Editing a nanobody against an AraC family regulator

A lone tyrosine, with its broad ring and polar tip, sat among the leucines, valines and charged residues of the site explored here. It belonged to the target, an AraC family transcriptional regulator from Phytoactinopolyspora. All the structures and outcomes that follow were predicted by a model, and none was measured.

The target sequence: MLDDAIGPDGQPVPDLELDLDVPDYVEHALRIIHKNPTEVISTAQLAQQVSIGERSLQLRFKRHLGVTPMAYVRAVRLDRIREILIDSRPGHGPTLDRISREWGFNHYGHFAAEYRNRFGERPNETLRRRPDATAT

The starting nanobody: QVKLEESGGGLVQAGRSLRLSCAASEHLSDIIAMGWFRQAPGKERESVAVIYAPASFTSYADSVKGRFTISRDNAKKTLYLQMNSLKPEDTAVYYCAARSIDPRKGKSWGQGTQVTVSS

This is the structural model for those sequences.
């Protein structure tokens, strides 16, 4: 059963906890993701880097973070793209198609849908917005 | 460690609402998760709500689901707890906490803010 899974430290994988603590290998995986999210291309690769099985990493991410490892990676990538878009001026930054590919989204339509689902607006709508403090 | 400062507590009638705020003194760029915890007199501290960044996944204690909403504003470095339909059982000191991705910074706790819900 999922409640009987054992982490690399020999401890059982607990049910989802309302707690800020995570196992050391989950914390290590999060550091890897946040440092270079475009270099994390699969759960298997990430699991190898933190020296646990892929299934164990999937279970621990669901238990402690409520998402799969690659869903977390995509969320980090989308956040980074949004920061770039907020800081960009129309016509002076990279095209949306180019930036989506640079951050590992190989299909623009899927990227735009994921972006809208996460932020409640399309990527081009983010680009069209002017920061209130910089409107001149 | 990240310094956290809660505000917004007070005395309120049952059925009313309060919004708690937790201001961070430093940037939240390396924060994995933030949460609200509470401790009633004579009871152990319990988790109320946690938000995991950047996925924005939220999790709630069963006793507050549907009534409380956790959120954060990264630009303002502030975590919020909107508490609706308050009950006397929600009376407690509420603590803000954050977990840094940097293990040397660990977890940080605020000083707590009192919430008292009268009948």
């Amino acid at each position: 059963m999922l409640d009987d899974a054992i982490g690399p430290d020999g401890q059982p994988v607990p049910d989802l906890e309302l707690d800020l603590d995570v196992p050391d290998y989950v914390e290590h995986a999060l550091r890897i993701i946040h440092k270079n999210p475009t270099e994390v291309i699969s759960t298997a690769q990430l699991a190898q880097q933190v020296s646990i099985g892929e299934r164990s990493l999937q279970l621990r991410f669901k238990r402690h973070l409520g998402v799969t490892p690659m869903a977390y990676v995509r969320a980090v990538r989308l956040d980074r793209i949004r920061e770039i878009l907020i800081d960009s001026r129309p016509g002076h930054g990279p095209t949306l198609d180019r930036i989506s590919r640079e951050w590992g989204f190989n299909h623009y339509g899927h990227f735009a849908a994921e972006y809208r689902n996460r932020f409640g607006e399309r990527p081009n709508e983010t680009l069209r917005r002017r920061p209130d403090a910089t409107a001149t | 460690q990240v310094k956290l400062e809660e505000s917004g507590g007070g005395l309120v009638q049952a059925g009313r609402s309060l919004r708690l705020s937790c201001a961070a003194s430093e940037h939240l760029s390396d924060i994995i998760a933030m949460g609200w915890f509470r401790q009633a007199p004579g009871k152990e501290r319990e988790s109320v709500a946690v938000i995991y960044a950047p996925a924005s996944f939220t999790s709630y204690a069963d006793s507050v689901k549907g009534r409380f909403t956790i959120s954060r504003d990264n630009a303002k470095k502030t975590l919020y707890l909107q508490m609706n339909s308050l009950k006397p059982e929600d009376t407690a000191v509420y603590y803000c906490a954050a977990r840094s991705i940097d293990p040397r910074k660990g977890k940080s706790w605020g000083q707590g803010t009192q919430v008292t819900v009268s009948s």

Numbering runs sequentially along each chain and follows no antibody scheme. Each variant was made from the best design so far, called the parent sequence, and compared with it. The edits fell in the nanobody's binding loops, CDR1, CDR2 and CDR3.

The first variant changed phenylalanine 57 to tryptophan in CDR2. The starting nanobody could not be placed reliably on the target, so Phe57 had no known partners. Set against the parent sequence, the variant was indistinguishable in predicted binding. The larger ring left the placement just as uncertain.

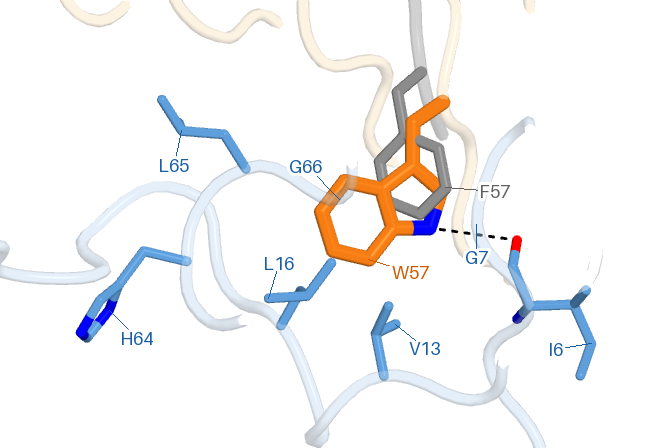
Phenylalanine 57 to tryptophan, with the old side chain gray, the new one orange, and target residues including Leu16 and Leu65 blue. The close-ups each come from a single predicted structure, whose polar contacts are dashed; some don't hold up in repeat predictions, and the text doesn't count them.

Proline 54 to leucine was paired with phenylalanine 57 to leucine, again at CDR2 positions with no assignable contacts. The variant behaved in the model as a binder equivalent to the parent sequence. Exchanging rings for flexible hydrophobic side chains produced no settled pose.

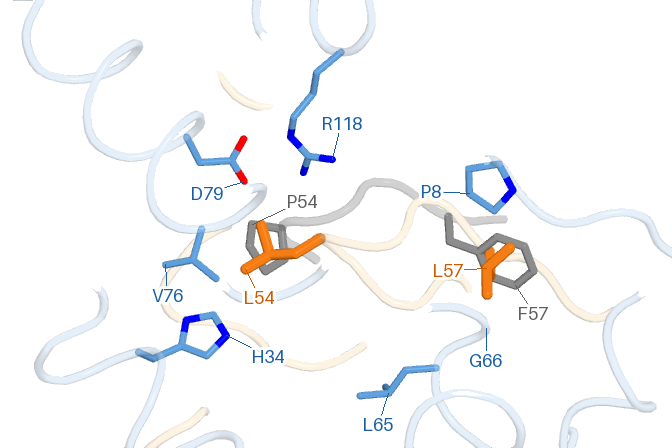
Proline 54 to leucine and phenylalanine 57 to leucine, with target His34, Leu65 and Val76.

Another variant combined alanine 33 to serine in CDR1 with serine 100 to histidine and isoleucine 101 to asparagine in CDR3. None of the old residues had defined partners. The model suggested that affinity stayed where it was, and the added polar groups found no dependable footing.

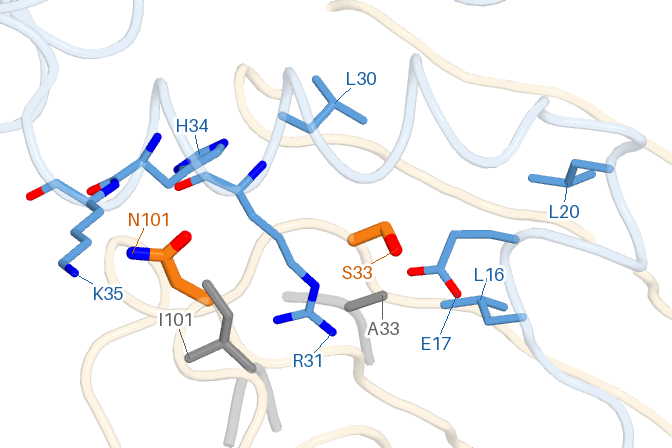
Isoleucine 101 to asparagine and alanine 33 to serine, with target Leu20, Leu30 and Arg31.

Alanine 53 to leucine in CDR2 came with isoleucine 101 to leucine in CDR3, still on the unplaced nanobody. Predicted binding could not be told apart from that of the parent sequence. With more bulk in one loop and different branching in the other, the pose remained unresolved.

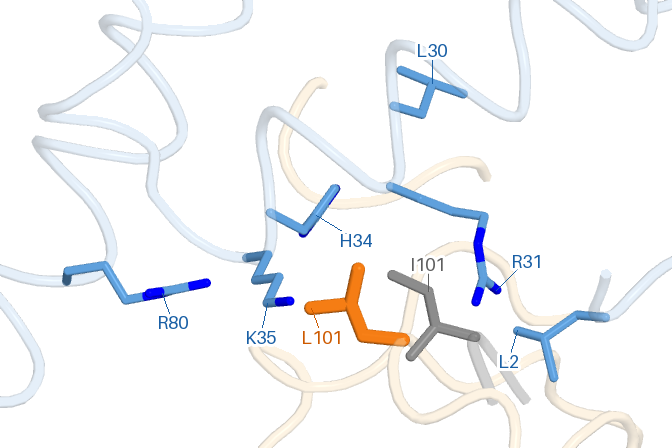
Isoleucine 101 to leucine, with target Leu30, Arg31 and His34.

Isoleucine 101 to glutamine put an amide in place of a hydrocarbon whose partners were unknown. This variant was modelled as an equivalent binder to the parent sequence, and it offered no trustworthy contacts to interpret.

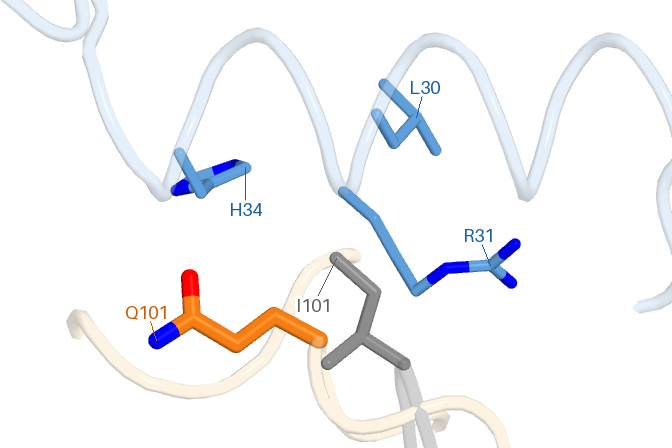
Isoleucine 101 to glutamine, with target Leu30, Arg31 and His34.

Isoleucine 32 to phenylalanine in CDR1 and alanine 55 to proline in CDR2 also replaced residues without established contacts. The model left affinity unchanged. An aromatic ring and a stiffer backbone were together not enough to locate the nanobody on the target.

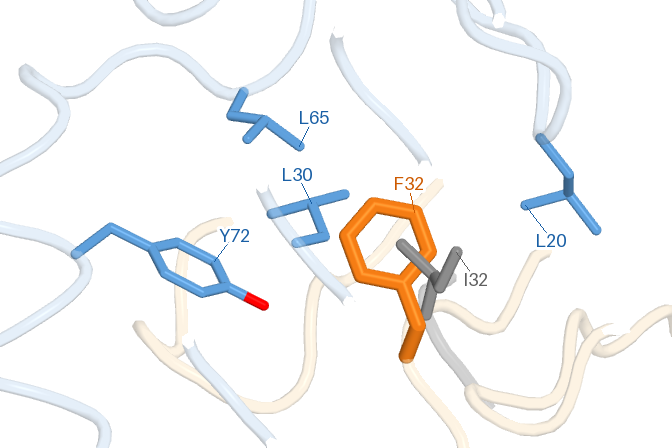
Isoleucine 32 to phenylalanine, with target Leu20, Leu30, Leu65 and Tyr72.

Proline 54 to asparagine and phenylalanine 57 to tyrosine added hydrogen-bonding groups to the unplaced CDR2. Compared with the parent sequence, predicted binding was about the same. The orientation of the nanobody stayed in doubt.

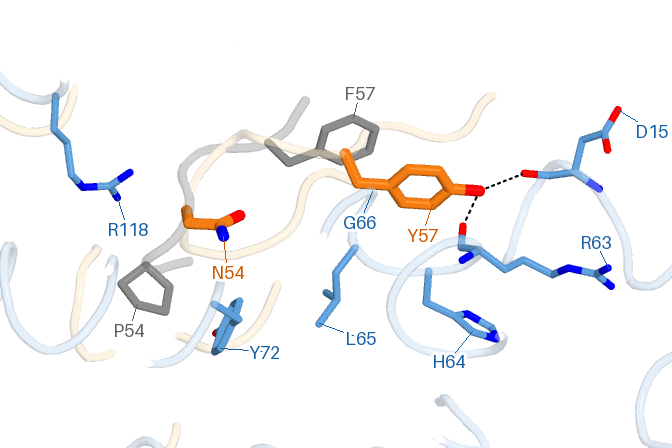
Proline 54 to asparagine and phenylalanine 57 to tyrosine, with target Leu65, Tyr72 and Arg118.

Alanine 53 to tyrosine replaced a small CDR2 residue that had no defined partner. The variant behaved as the equal of the parent sequence in the prediction. Tyr53 did rest against target His34 and made a backbone hydrogen bond with target Tyr72, but these contacts brought no clear gain. The starting nanobody remained the parent sequence.

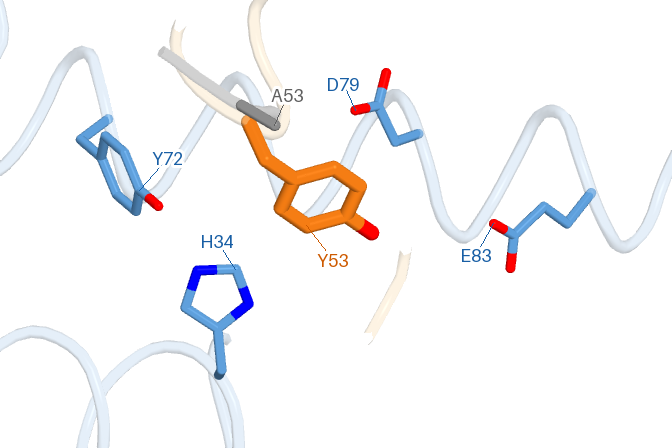
Alanine 53 to tyrosine, with target His34, Tyr72, Asp79 and Glu83.

Proline 54 to glycine in CDR2 and proline 103 to glutamine in CDR3 removed two rigid residues, neither with known contacts. The model suggested that affinity was higher than before, and both edits were kept. Gly54 made a backbone hydrogen bond with target Tyr72, while Gln103 lay against target Arg31.

Proline restricts the backbone and has no amide hydrogen to donate, so its removal may have let the loops settle onto the target's helices. Earlier variants had replaced Pro54 without benefit, however, and neither edit here could be credited alone.

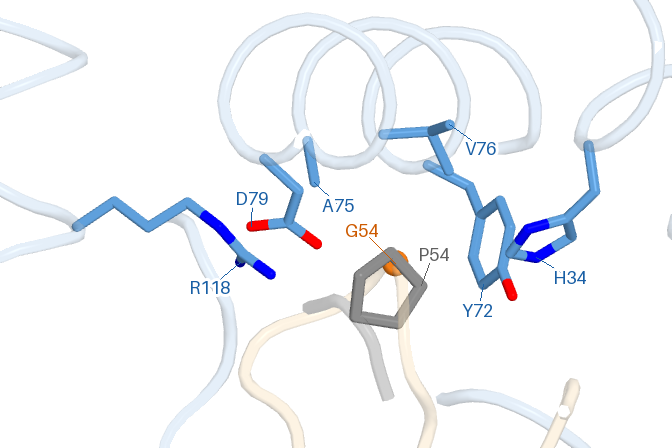
Proline 54 to glycine, with target His34, Tyr72, Val76 and Asp79.

Alanine 55 to arginine changed a CDR2 residue that only grazed target Leu65, Val67 and Tyr72. Set against the parent sequence, the variant showed no difference in predicted binding and was not kept. The pose shifted, and Arg55 merely brushed target Arg118 and Phe119. Binder Ser29, Ala53 and Phe57 gained contacts with target Glu83, Tyr72 and Val67 respectively, while binder Gly54 lost its hydrogen bond. The gains and the loss may have cancelled.

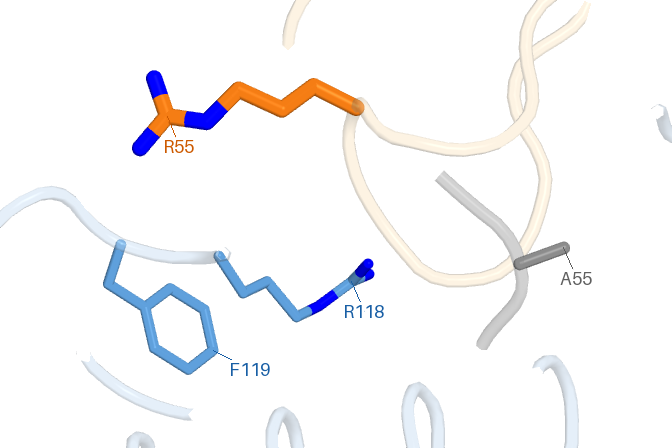
Alanine 55 to arginine, with the old binder laid onto the new pose beside target Arg118 and Phe119.

Phenylalanine 57 to serine removed a CDR2 ring that leaned on target Leu16. The variant behaved as an improved binder in the model and became the parent sequence. Ser57 made only glancing contact with target Gly66, so the contacts did not explain the gain. A small polar residue may simply have been easier to accommodate, although the larger replacements had been tried only before there was a settled pose.

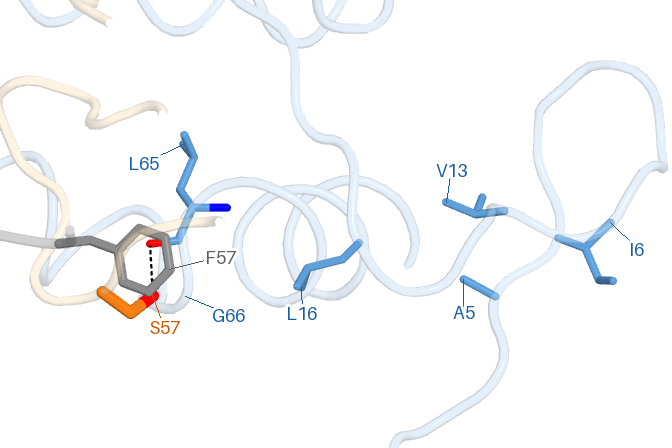
Phenylalanine 57 to serine, with target Leu16, Leu65 and Gly66.

Arginine 99 to lysine kept a positive charge in CDR3. Arg99 had formed salt bridges with target Asp21 and Glu27, pressed against that glutamate, and hydrogen-bonded to the backbone of target Leu20. The model put affinity higher than before, and the edit was carried forward.

Lys99 retained the salt bridges and the hydrogen bond but gave up the packing. Elsewhere, backbone hydrogen bonds appeared from binder Ser29 to target Arg80 and from binder Ser100 and Gln103 to target Arg31, replacing the packing of Gln103. The slimmer lysine probably satisfied the acidic patch while leaving the neighbouring backbone more room to fit.

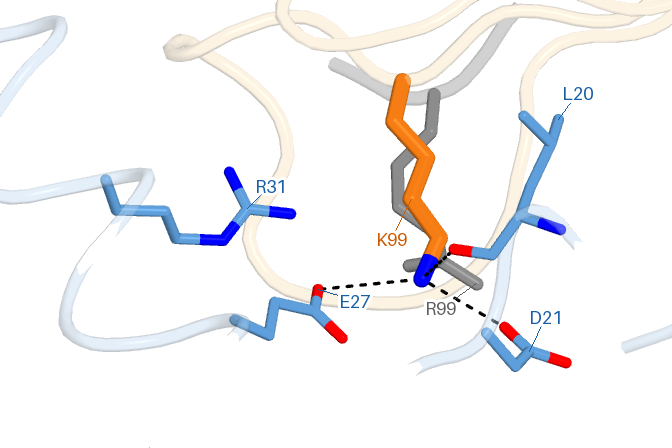
Arginine 99 to lysine, with target Leu20, Asp21, Glu27 and Arg31.

Serine 29 to phenylalanine in CDR1 was combined with valine 50 to tryptophan and tyrosine 52 to leucine in CDR2. Ser29 had hydrogen-bonded to target Arg80 and Glu83, and Val50 had sat against target Leu18, Asp19 and Leu20. Tyr52 had bonded to the backbone of target Asp19 and Leu20 while touching Leu20, Leu30 and Leu65. Against the parent sequence, predicted binding was inferior, and the edits were dropped.

In a shifted pose, Phe29 kept the backbone bond to target Arg80 and lay against it and Glu83, but lost the bond to the glutamate. Trp50 touched target Leu18 and Leu20, and Leu52 reached only target Leu65. Binder Ser47 and Ser59 came away from target Leu18. The bulky tryptophan may have disturbed the fit against this target loop, though the lost hydrogen bonds could also have contributed.

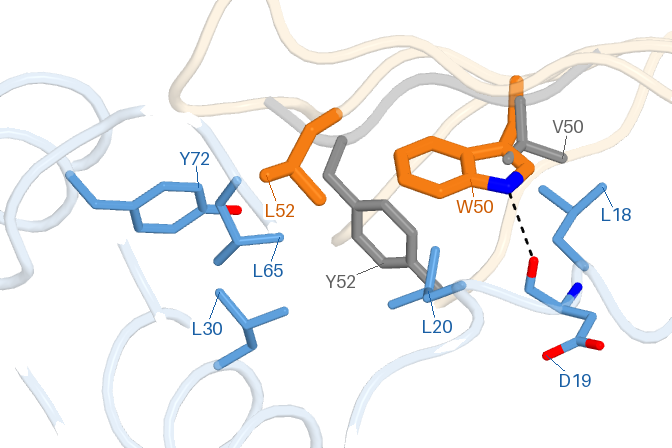
Tyrosine 52 to leucine and valine 50 to tryptophan, with the old binder laid onto the new pose beside target Leu18, Asp19, Leu20 and Leu65.

Alanine 33 to arginine, valine 50 to glycine and arginine 104 to glutamine placed an edit in each loop. Ala33 had lightly touched target Leu20 and Arg104 had skimmed target Arg31, while Val50 rested on the target loop from Leu18 to Leu20. The variant behaved as a compromised binder in the prediction and was set aside.

Arg33 gained a salt bridge to target Glu27, Gly50 had no lasting contact, and Gln104 stayed peripheral. Binder Lys99 lost its links to target Leu20 and Asp21, and binder Ser59 left target Leu18. Removing the valine plausibly deprived the target loop of hydrophobic support, and the new arginine may have competed with the lysine for the acidic patch. These effects could not be separated.

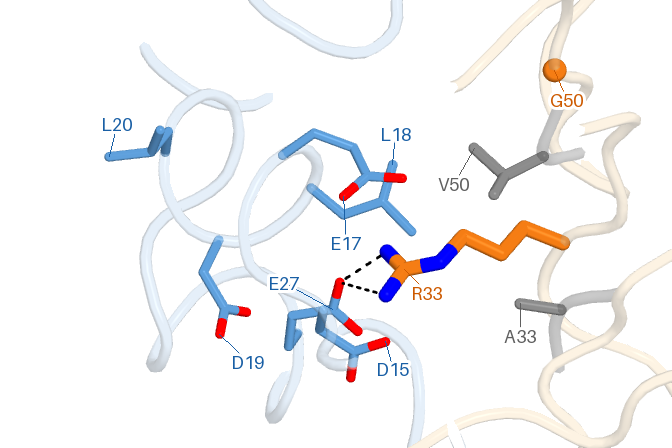
Alanine 33 to arginine and valine 50 to glycine, with target Leu18, Asp19, Leu20 and Glu27.

Alanine 53 to isoleucine and glycine 54 to tyrosine enlarged neighbouring CDR2 residues, which had made backbone hydrogen bonds with target Arg118 and Tyr72 respectively. The model suggested that affinity rose, and both edits entered the parent sequence.

Ile53 kept the bond to target Arg118. Tyr54 nestled against target His34, Tyr72, Ala75, Val76, Asp79 and Arg118, and hydrogen-bonded to the aspartate. The pose shifted, bringing binder Ala55 onto target Val67 and letting binder Ser57 and Asn74 bond to the target backbone at Leu65 and Arg118. Binder Ser29, Ile32 and Tyr52 lost some contact. A ring with a polar tip seemed well suited to this partly hydrophobic, partly charged surface, but the isoleucine may have shared in the gain.

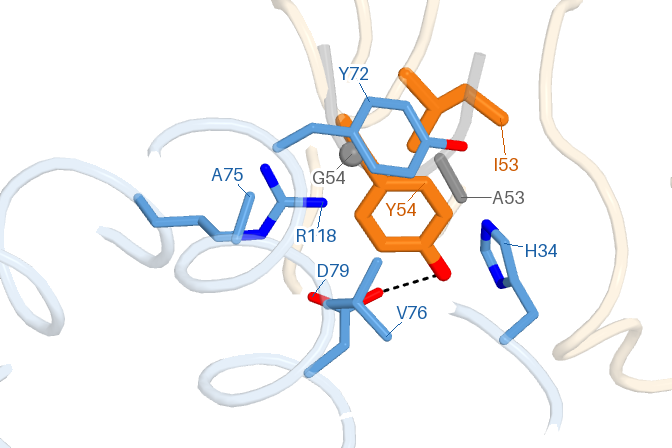
Glycine 54 to tyrosine and alanine 53 to isoleucine, with target His34, Tyr72, Asp79 and Arg118.

Isoleucine 32 to phenylalanine returned in CDR1, now with tyrosine 52 to isoleucine and serine 59 to asparagine in CDR2. Ile32 had touched target Leu30 and His34. Tyr52 had bonded to the backbone of target Asp19 and lain against Val22 and Leu65, while Ser59 had only skimmed target Leu16, Glu17 and Leu18. Set against the parent sequence, the variant was superior in predicted binding, and all three edits were kept.

The pose moved again. Phe32 met target Val22, Leu30 and Leu65, and Ile52 met target Leu16 and Leu65. Asn59 bonded to the backbone of target Leu16 and rested on target Leu18, and binder Gln103 gained packing and a hydrogen bond at target Val22. There were apparent costs too: binder Tyr54 lost its bond to target Asp79, and binder Asp102 approached the like-charged target Glu27.

The phenylalanine may have taken over hydrophobic surface vacated by the old tyrosine. It had not helped alongside Pro55 in the starting nanobody, so any benefit probably depended on its surroundings.

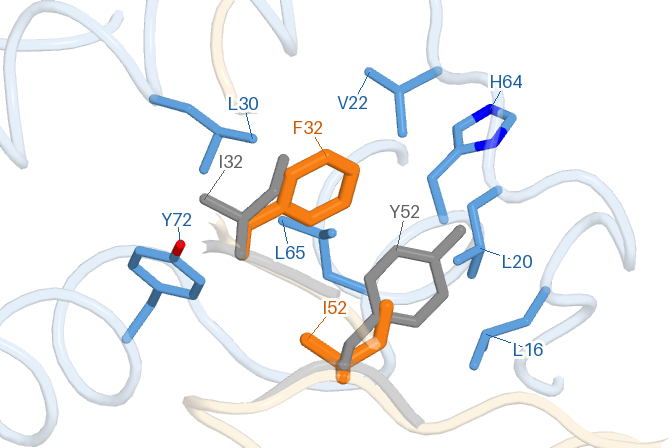
Tyrosine 52 to isoleucine and isoleucine 32 to phenylalanine, with target Leu16, Val22, Leu30 and Leu65.

Isoleucine 53 to threonine put a smaller, polar side chain at a CDR2 position whose contact was a backbone hydrogen bond with target Arg118. The model suggested that affinity was far lower than before, and the edit was discarded. Thr53 kept that bond, while binder Lys107 traded a hydrogen bond to the backbone of target Asp19 for packing against target Leu20. These small changes did not account for so large a fall. One possibility was that the hydrophobic isoleucine helped hold the remodelled CDR2 in shape.

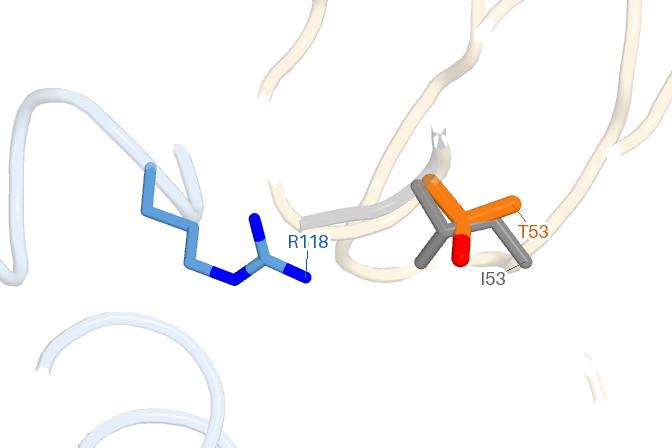
Isoleucine 53 to threonine, with target Arg118.

The best design overall was therefore the parent sequence carrying Phe32, Ile52, Ile53, Tyr54, Ser57, Asn59, Lys99 and Gln103. It was predicted to bind far better than the starting nanobody, and its interface was modelled with confidence.

Its sequence: QVKLEESGGGLVQAGRSLRLSCAASEHLSDIFAMGWFRQAPGKERESVAVIIIYASSTNYADSVKGRFTISRDNAKKTLYLQMNSLKPEDTAVYYCAAKSIDQRKGKSWGQGTQVTVSS

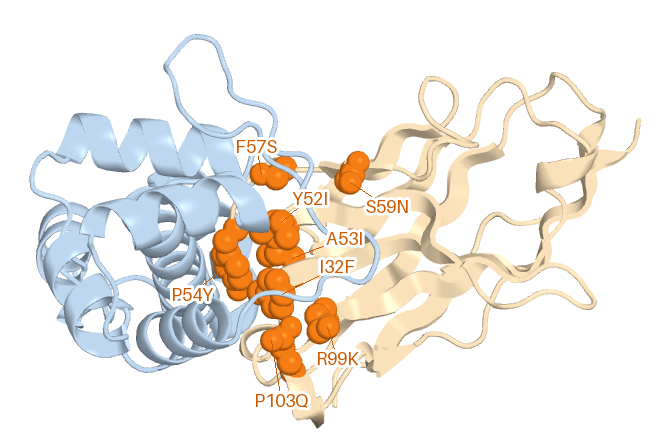
The whole final complex, with the target pale blue, the binder pale orange, and side chains that differ from the start as orange spheres.

For this target, the predictions favored hydrophobic cover for its leucines and valines. Binder Phe32, Ala33, Val50 and Ile52 supplied it across target Leu16, Leu18, Leu20, Val22, Leu30 and Leu65. On the helices, the favored design set an aromatic ring at binder position 54 against target His34 and Tyr72, with binder Ile101 along target Leu30, Arg31 and His34. Its polar residues, Ser57, Asn59 and Gln103, hydrogen-bonded to the target's backbone. Many of these choices arrived in groups, so the firmest preferences were those tested alone in the binder: serine over phenylalanine at 57, lysine over arginine at 99 facing target Asp21, and isoleucine over threonine at 53.

The predictions argued most strongly against that polar replacement at binder position 53. More tentatively, they favored keeping a medium-sized hydrophobic residue at 50, where tryptophan and glycine each appeared in a poorer variant, and avoiding an extra positive charge at 33, whose new salt bridge came with losses at binder Lys99.